Target, a bacterial NUDIX domain-containing protein: MEKKLIDVYPYRINGKNVEFLILKRSSQKIYANQWRMIGGKVEEGETFWQAALRELKEEISEKPSGFWTVPSVNSFYEHKTDTIHQIPAFAAKIEWTDERIKLDDEHSGYLWVKADQINEYIHWPEQKRLIRLINDILINQQILPEWIIDLK

Starting minibinder, 84 residues: SQQQRQRQFDQAMRQLEQVLRQFARLLQQREPGPATPADRRRLRELDRQADAYRARVEATGVDLSYDQFEDIMFYDAVLDELLQ

The two are predicted to dock like this:
């Protein structure tokens, strides 16, 4: 069985203005100062979406005001190990405020970026594709009820 | 034992991460553009070392963290691009 991983795409929205949160790796990490999305491993006893919420809270100390499963999966083939990776994706609405985001120790900064700016920061084609998909869904107000995860 | 497998993982993973750090330095120091013959020779040596250490990591059966996984995937993708 492949590793159980998740990606989280935090966003904020004001009318047609949609921005995505990217995090800057601390100087102690390999590839220091690269920009990455939120992600993590599913722990024992968690579902994929429970892991996504835990990682969101751990990395940026936020509770989303909206949370939904993206209707696509980050999928790619790794030829050196002959492995197909499938990483579920979750979109997390963060309230648009002026307050600073509180980061964990593994990150030294953050940016809110528009989908058309993402190529300057994110390397992974599948994450870029999913960001564009999320952006299109949001701009067209097309979140389906069955994608919504009720956090009550 | 699970403790023995974890120790073997930690050792192999440290060695692999040293190769990844050397790769990161090469990326910062090299001239932009296609890989030169000198770049290609260094990249092939790094690839041999990384493959050996990756095999040892995999043999332990210990799962990578998300960061470890992503760091290895970035290495593989960019290495392949430069050696094309």
């Amino acid at each position: 069985m492949e590793k159980k991983l998740i990606d989280v795409y935090p966003y904020r929205i004001n009318g047609k203005n949609v921005e995505f949160l990217i995090l800057k790796r601390s100087s102690q990490k390999i590839y220091a100062n690269q920009w990455r999305m939120i992600g993590g491993k599913v722990e024992e006893g968690e579902t994929f979406w429970q892991a996504a919420l835990r990682e969101l809270k751990e990395e940026i100390s936020e509770k989303p005001s909206g949370f939904w499963t993206v209707p696509s999966v980050n999928s790619f083939y790794e030829h050196k190990t002959d492995t197909i990776h499938q990483i579920p994706a979750f979109a997390a609405k963060i309230e648009w405020t002026d307050e600073r985001i509180k980061l964990d120790d593994e990150h030294s900064g953050y940016l809110w970026v528009k989908a058309d700016q993402i190529n300057e920061y994110i390397h992974w084609p599948e994450q870029k594709r999913l960001i564009r998909l999320i952006n299109d869904i949001l701009i067209n107000q097309q979140i389906l009820p069955e994608w919504i995860i009720d956090l009550k | 034992s699970q403790q023995q497998r974890q120790r073997q993982f930690d050792q192999a993973m440290r060695q692999l991460e040293q190769v990844l750090r050397q790769f990161a330095r090469l990326l910062q120091q090299r001239e932009p553009g296609p890989a030169t013959p000198a770049d290609r020779r260094r990249l092939r040596e790094l690839d041999r070392q990384a493959d050996a250490y990756r095999a040892r990591v995999e043999a332990t059966g210990v799962d990578l963290s998300y960061d470890q996984f992503e760091d290895i995937m970035f290495y593989d993708a960019v290495l392949d691009e430069l050696l094309q």

The binder's first helix lies against the target's Ile30 and Tyr31, and its second faces Glu78 and Lys80. Its third runs across a surface that includes the target's Leu5, Arg25, Arg36, Phe76 and Trp124. All structures and outcomes here are computed, and no affinity is measured. The starting sequence is the first working design.

The first trial makes Tyr66Phe and Tyr75Asp. Tyr66 rests on the target's Leu5, Gly39 and Gly40 and hydrogen-bonds to Asp7, while Tyr75 grazes the target's Tyr31. The edits shift predicted binding unfavorably. Phe66 keeps the packing but lacks the hydroxyl that reaches Asp7, and Asp75 hydrogen-bonds to Tyr31. Either the missing hydroxyl or the new charge could be responsible.

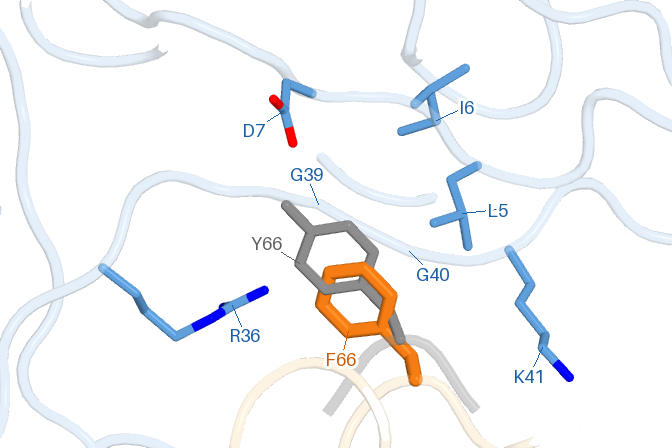
Tyr66Phe near the target's Leu5, Asp7, Gly39 and Gly40, with the old side chain gray, the new one orange and target residues blue. The close-ups each come from a single predicted structure, whose polar contacts are dashed; the discussion ignores those that don't recur across predictions.

Next come Asp47Asn, at a salt bridge with the target's Lys80, and Tyr66Pro. Set against the working design, the variant has far inferior predicted binding. Asn47 holds Lys80 by a hydrogen bond, and Pro66 trades the tyrosine's contacts for the target's Lys41. Losing the ring probably matters, and proline may also strain the helix.

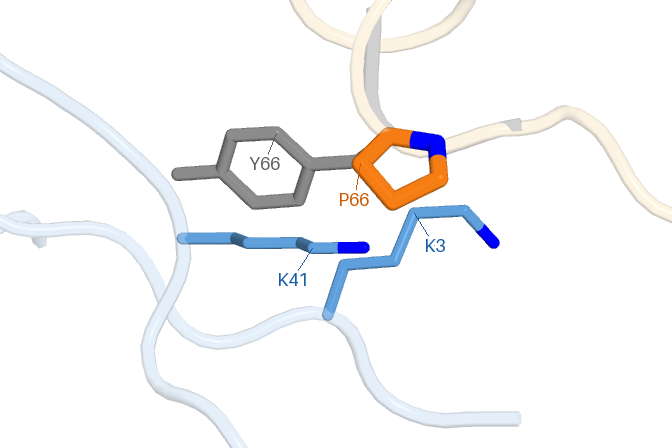
Tyr66Pro near the target's Lys3 and Lys41, with the old binder laid onto the new pose.

Phe69Leu alters a ring lying against the target's Lys3, Leu5, Phe76 and His85, and Asp76Tyr replaces an acid near its Glu78 and Lys80. This variant is predicted to bind about as tightly as the working design. Leu69 retains Lys3 and Leu5, and Tyr76 lies against Glu78 and Lys80. Leucine may be hydrophobic enough, or relief of the repulsion with Glu78 may offset a loss.

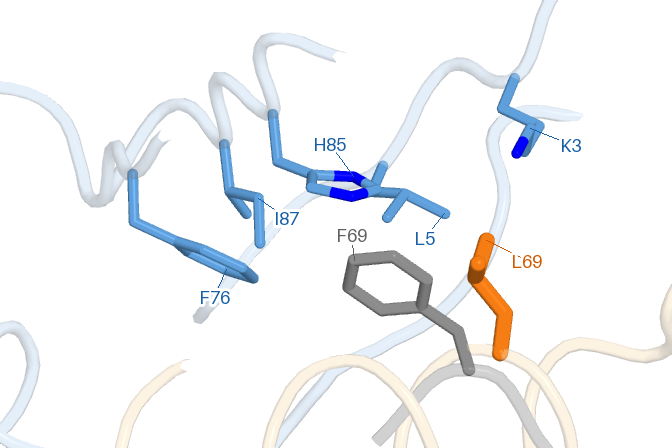
Phe69Leu among the target's Lys3, Leu5, Phe76 and His85.

Asp63Trp and Met73Asn follow. Asp63 brushes the target's Lys3 and Lys41, and Met73 nestles against its Phe76, Glu78 and Trp124. Predicted binding declines. Trp63 leans on Lys3, while Asn73 keeps the aromatic neighbors but loses Glu78. A short polar amide plausibly suits those rings less well than methionine does.

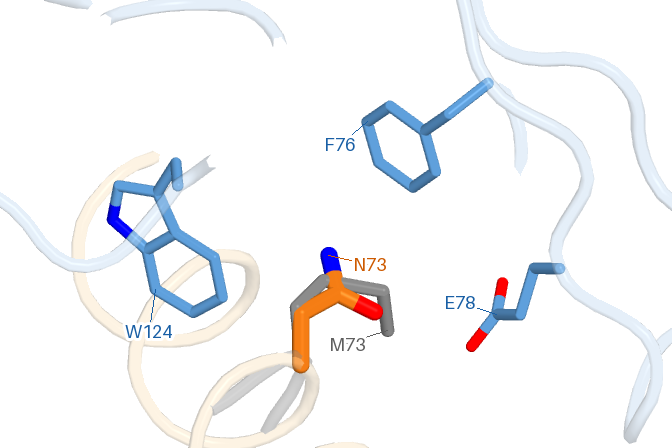
Met73Asn beside the target's Phe76, Glu78 and Trp124.

Asp63Ser revisits that loop position, together with Ala77Val, where alanine skims the target's His123 and Trp124. Predicted binding is indistinguishable from the working design's. Ser63 touches the target's Lys3 and hydrogen-bonds to Lys41, while Val77 finds no lasting partner. Both positions appear peripheral.

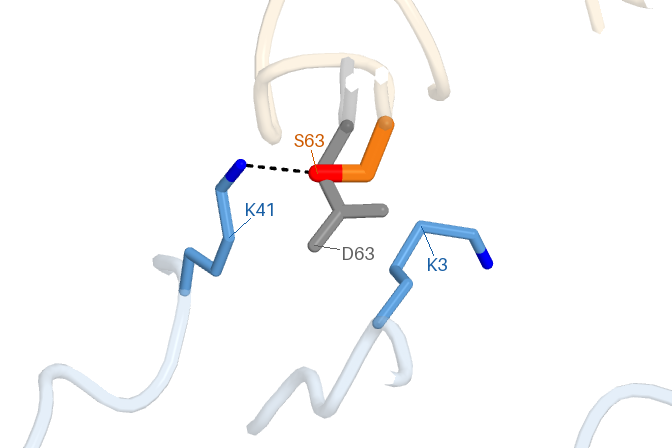
Asp63Ser near the target's Lys3 and Lys41.

Ala77Phe is paired with Asp80Ala, which removes an acid hydrogen-bonded to the target's His79. The variant is expected to bind about as tightly as the working design. Phe77 reaches the target's Pro125, and Ala80 has no stable contact. The His79 bond seems dispensable, unless the new packing compensates.

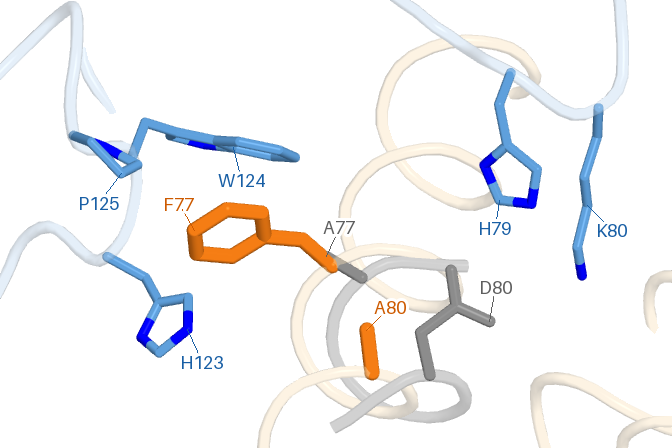
Ala77Phe and Asp80Ala near the target's His79, Trp124 and Pro125.

Leu20Phe, at a contact with the target's Ile30, accompanies another Tyr66Phe. The edits leave modelled binding about where it is. Phe20 lies against the target's Tyr31, and Phe66 stays on Gly39 and Gly40. The hydroxyl therefore seems inessential here, which casts some suspicion on Tyr75Asp in the first trial.

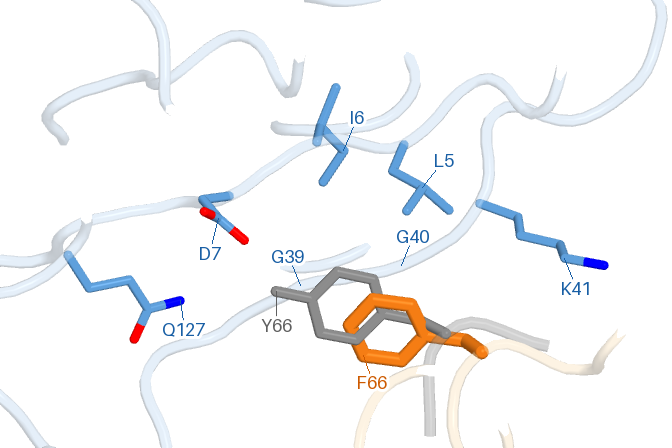
Tyr66Phe near the target's Asp7, Gly39 and Gly40.

Glu17Met changes another neighbor of the target's Ile30, and Tyr66Asn puts an amide in place of the ring. Predicted binding is far inferior. The complex cannot be placed reliably, so no contacts can be read. The result fits a need for a broad ring over the target's glycines, whose backbone lies exposed, though Met17 may contribute.

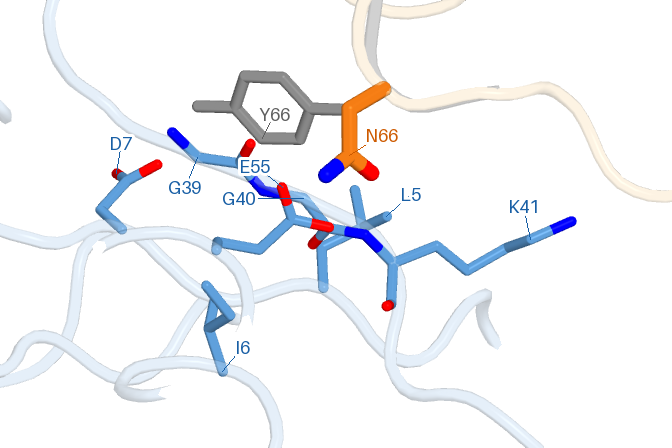
Tyr66Asn near the target's Leu5, Asp7, Gly39 and Gly40, with the variant laid onto the earlier design's pose.

Tyr66Phe is next combined with Phe69Asn, changing both rings on the target's Leu5. The variant is predicted to bind far less tightly. Phe66 keeps its packing, but Asn69 only grazes the target's Lys3 and Leu5. Since Phe66 is tolerated in another pairing, the small polar residue at 69 is the likelier cause.

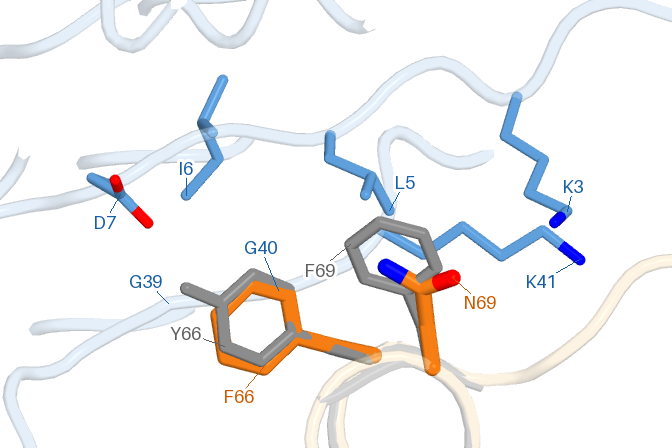
Tyr66Phe and Phe69Asn near the target's Lys3, Leu5, Gly39 and Gly40.

Asp47Glu lengthens the acid paired with the target's Lys80, and Val78Ile enlarges a residue that skims His123. Together they shift predicted binding favorably, and both enter the working design. Glu47 keeps the salt bridge and Ile78 remains marginal, while the binder's Asp51 loses its bridge to Lys80. These contacts do not explain the gain.

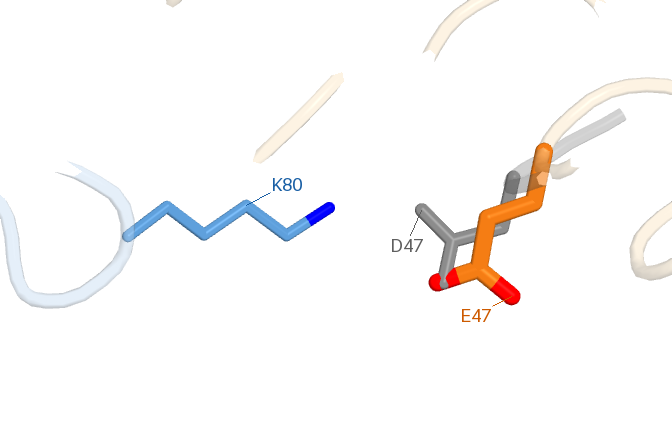
Asp47Glu beside the target's Lys80.

Leu64Arg replaces a loop residue on the target's Lys3, and Glu70Asp shortens an acid that bridges to Arg36 and hydrogen-bonds to Trp124. Predicted binding is inferior to the working design's. Arg64 pairs with the target's Glu78, and Asp70 keeps Arg36 but loses Trp124. Glutamate's reach may help, although the loop edit could also be costly.

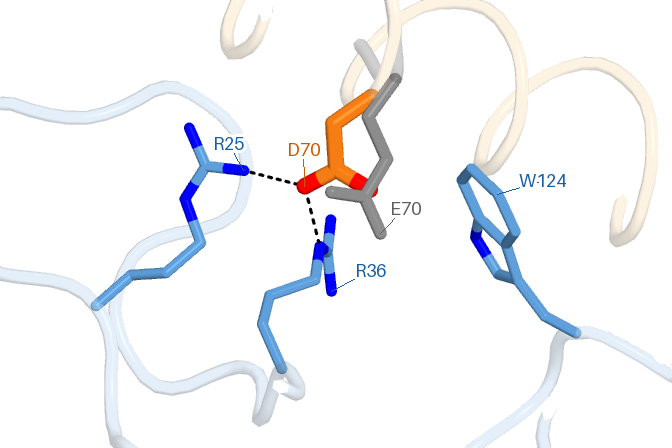
Glu70Asp near the target's Arg25, Arg36 and Trp124.

Glu58His changes a residue at the fringe of the target's Thr81, and Ile78Val restores the valine near His123. The variant is expected to bind less tightly. His58 makes no persistent contact, and Val78 still skims His123. Isoleucine at 78 or an acid at 58 may be useful, but the contacts do not show why.

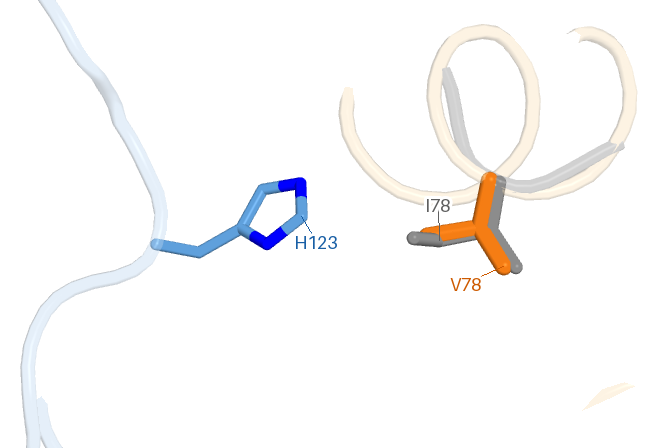
Ile78Val beside the target's His123.

The next edits are Arg21Asn and Phe23His. Arg21 touches the target's Ile30 and hydrogen-bonds to the Gln28 backbone, while Phe23 rests on Tyr31. Predicted binding stays about level. Asn21 keeps only Ile30, and His23 both contacts and hydrogen-bonds to Tyr31, suggesting that a polar ring can serve here.

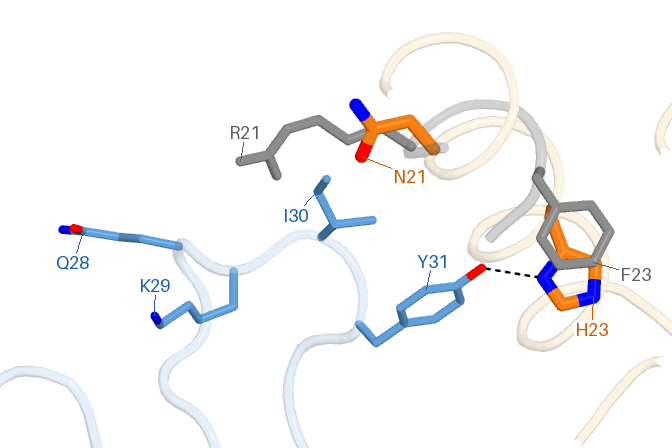
Arg21Asn and Phe23His along the target's Gln28, Ile30 and Tyr31.

Glu58Asp and Tyr75Phe trim residues in glancing contact with the target's Thr81 and Tyr31, respectively. Predicted binding is superior, and both edits join the working design. The new side chains remain marginal, but the binder's Asp51 regains its bridge to the target's Lys80, and its Arg54 no longer crowds that like charge. The gain may be indirect, though that bridge also returns in variants that do not improve.

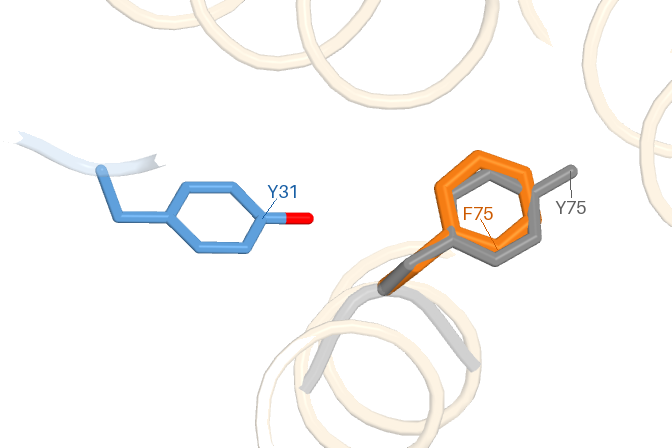
Tyr75Phe beside the target's Tyr31.

Phe23Ala removes a ring from the target's Tyr31, and Asp71His replaces an acid that contacts Tyr31 and bridges to Arg25 and Arg36. The variant is predicted to bind far less tightly. Ala23 loses contact, and His71 lies on the target's Ile30 and Tyr31 without either salt bridge. Lost charge pairing and lost packing could both contribute.

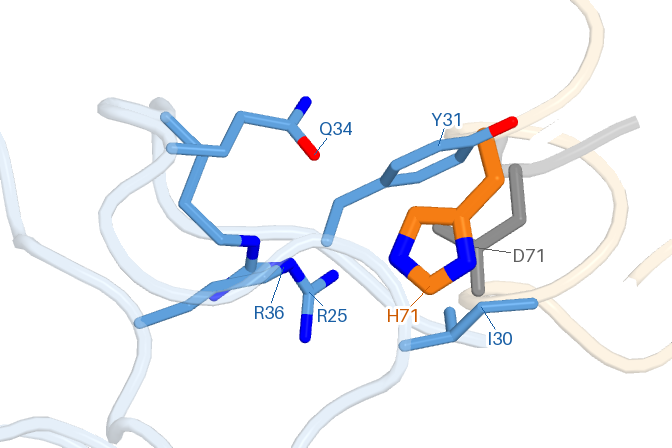
Asp71His among the target's Arg25, Ile30, Tyr31 and Arg36.

Glu47Phe replaces a partner of the target's Lys80, and Phe69Thr replaces the ring on its Leu5, Phe76 and His85. Modelled binding falls sharply. Phe47 only brushes Lys80, and Thr69 scarcely reaches Leu5. Like asparagine, threonine probably leaves this hydrophobic patch unfilled, though the salt bridges from 47 and 51 to Lys80 also disappear.

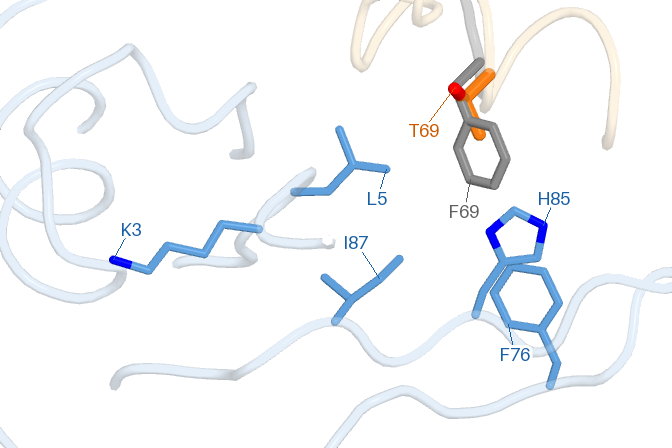
Phe69Thr near the target's Leu5, Phe76 and His85.

Asp63Glu extends the loop acid near the target's Lys3 and Lys41, and Asp76Trp replaces an acid bridged to Lys80. Predicted binding proves inferior. Glu63 forms a salt bridge with Lys41, while Trp76 merely rests against Lys80. Charge loss alone is a doubtful explanation, since tyrosine at 76 is tolerated in another pairing, but tryptophan's bulk may matter.

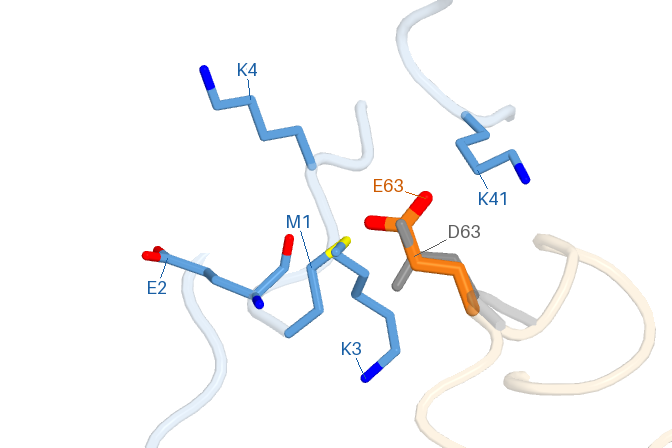
Asp63Glu near the target's Lys3 and Lys41.

Leu20Met changes the contact with the target's Ile30, and Phe74Tyr adds a hydroxyl to the ring amid its Tyr31, His123 and Trp124. The variant is predicted to bind about as tightly as the working design. Met20 keeps Ile30, and Tyr74 keeps the aromatic neighbors and adds the target's Gln34. Both edits appear to preserve the existing fit.

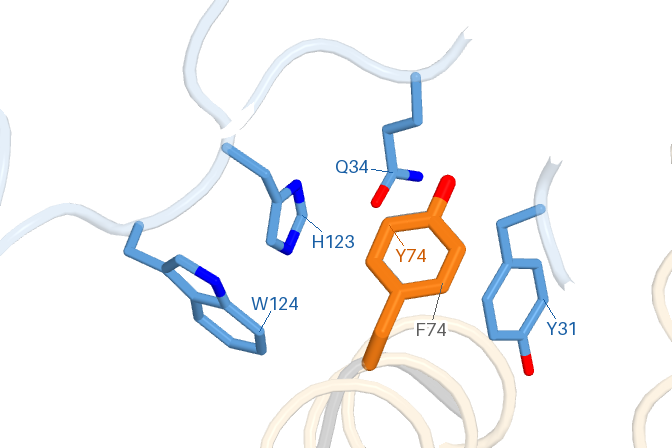
Phe74Tyr among the target's Tyr31, Gln34, His123 and Trp124.

The best design overall carries Asp47Glu, Glu58Asp, Tyr75Phe and Val78Ile. It is predicted to bind better than the start, with a confidently modelled interface.

Final sequence: SQQQRQRQFDQAMRQLEQVLRQFARLLQQREPGPATPADRRRLRELERQADAYRARVDATGVDLSYDQFEDIMFFDAILDELLQ

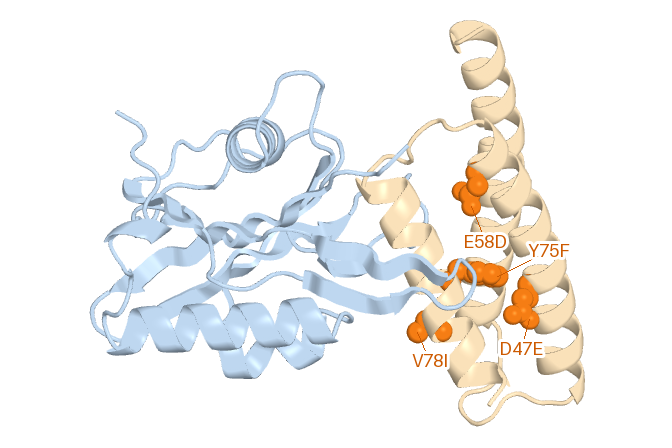
The final complex, with the target pale blue, the binder pale orange and side chains that differ from the start as orange spheres.

The predictions favor a binder whose third helix carries the interface, although paired edits leave individual contributions uncertain. Position 66 suits an aromatic ring over the target's Gly39 and Gly40. Position 69 suits a sizable hydrophobic side chain against Leu5, with phenylalanine also reaching Phe76 and His85. Methionine at 73 and phenylalanine or tyrosine at 74 cover the aromatic surface around the target's Trp124.

Around this packing, the favored designs keep Glu70 and Asp71 against the target's Arg36 and Arg25, acids at 47 and 51 toward its Lys80, and a ring at 23 on its Tyr31. Conservative edits at the margins accompany the predicted gains. The predictions argue most strongly against proline or asparagine at 66 and small polar residues at 69. They also caution against asparagine at 73, shortening Glu70, and giving up the acid at 71 together with the ring at 23.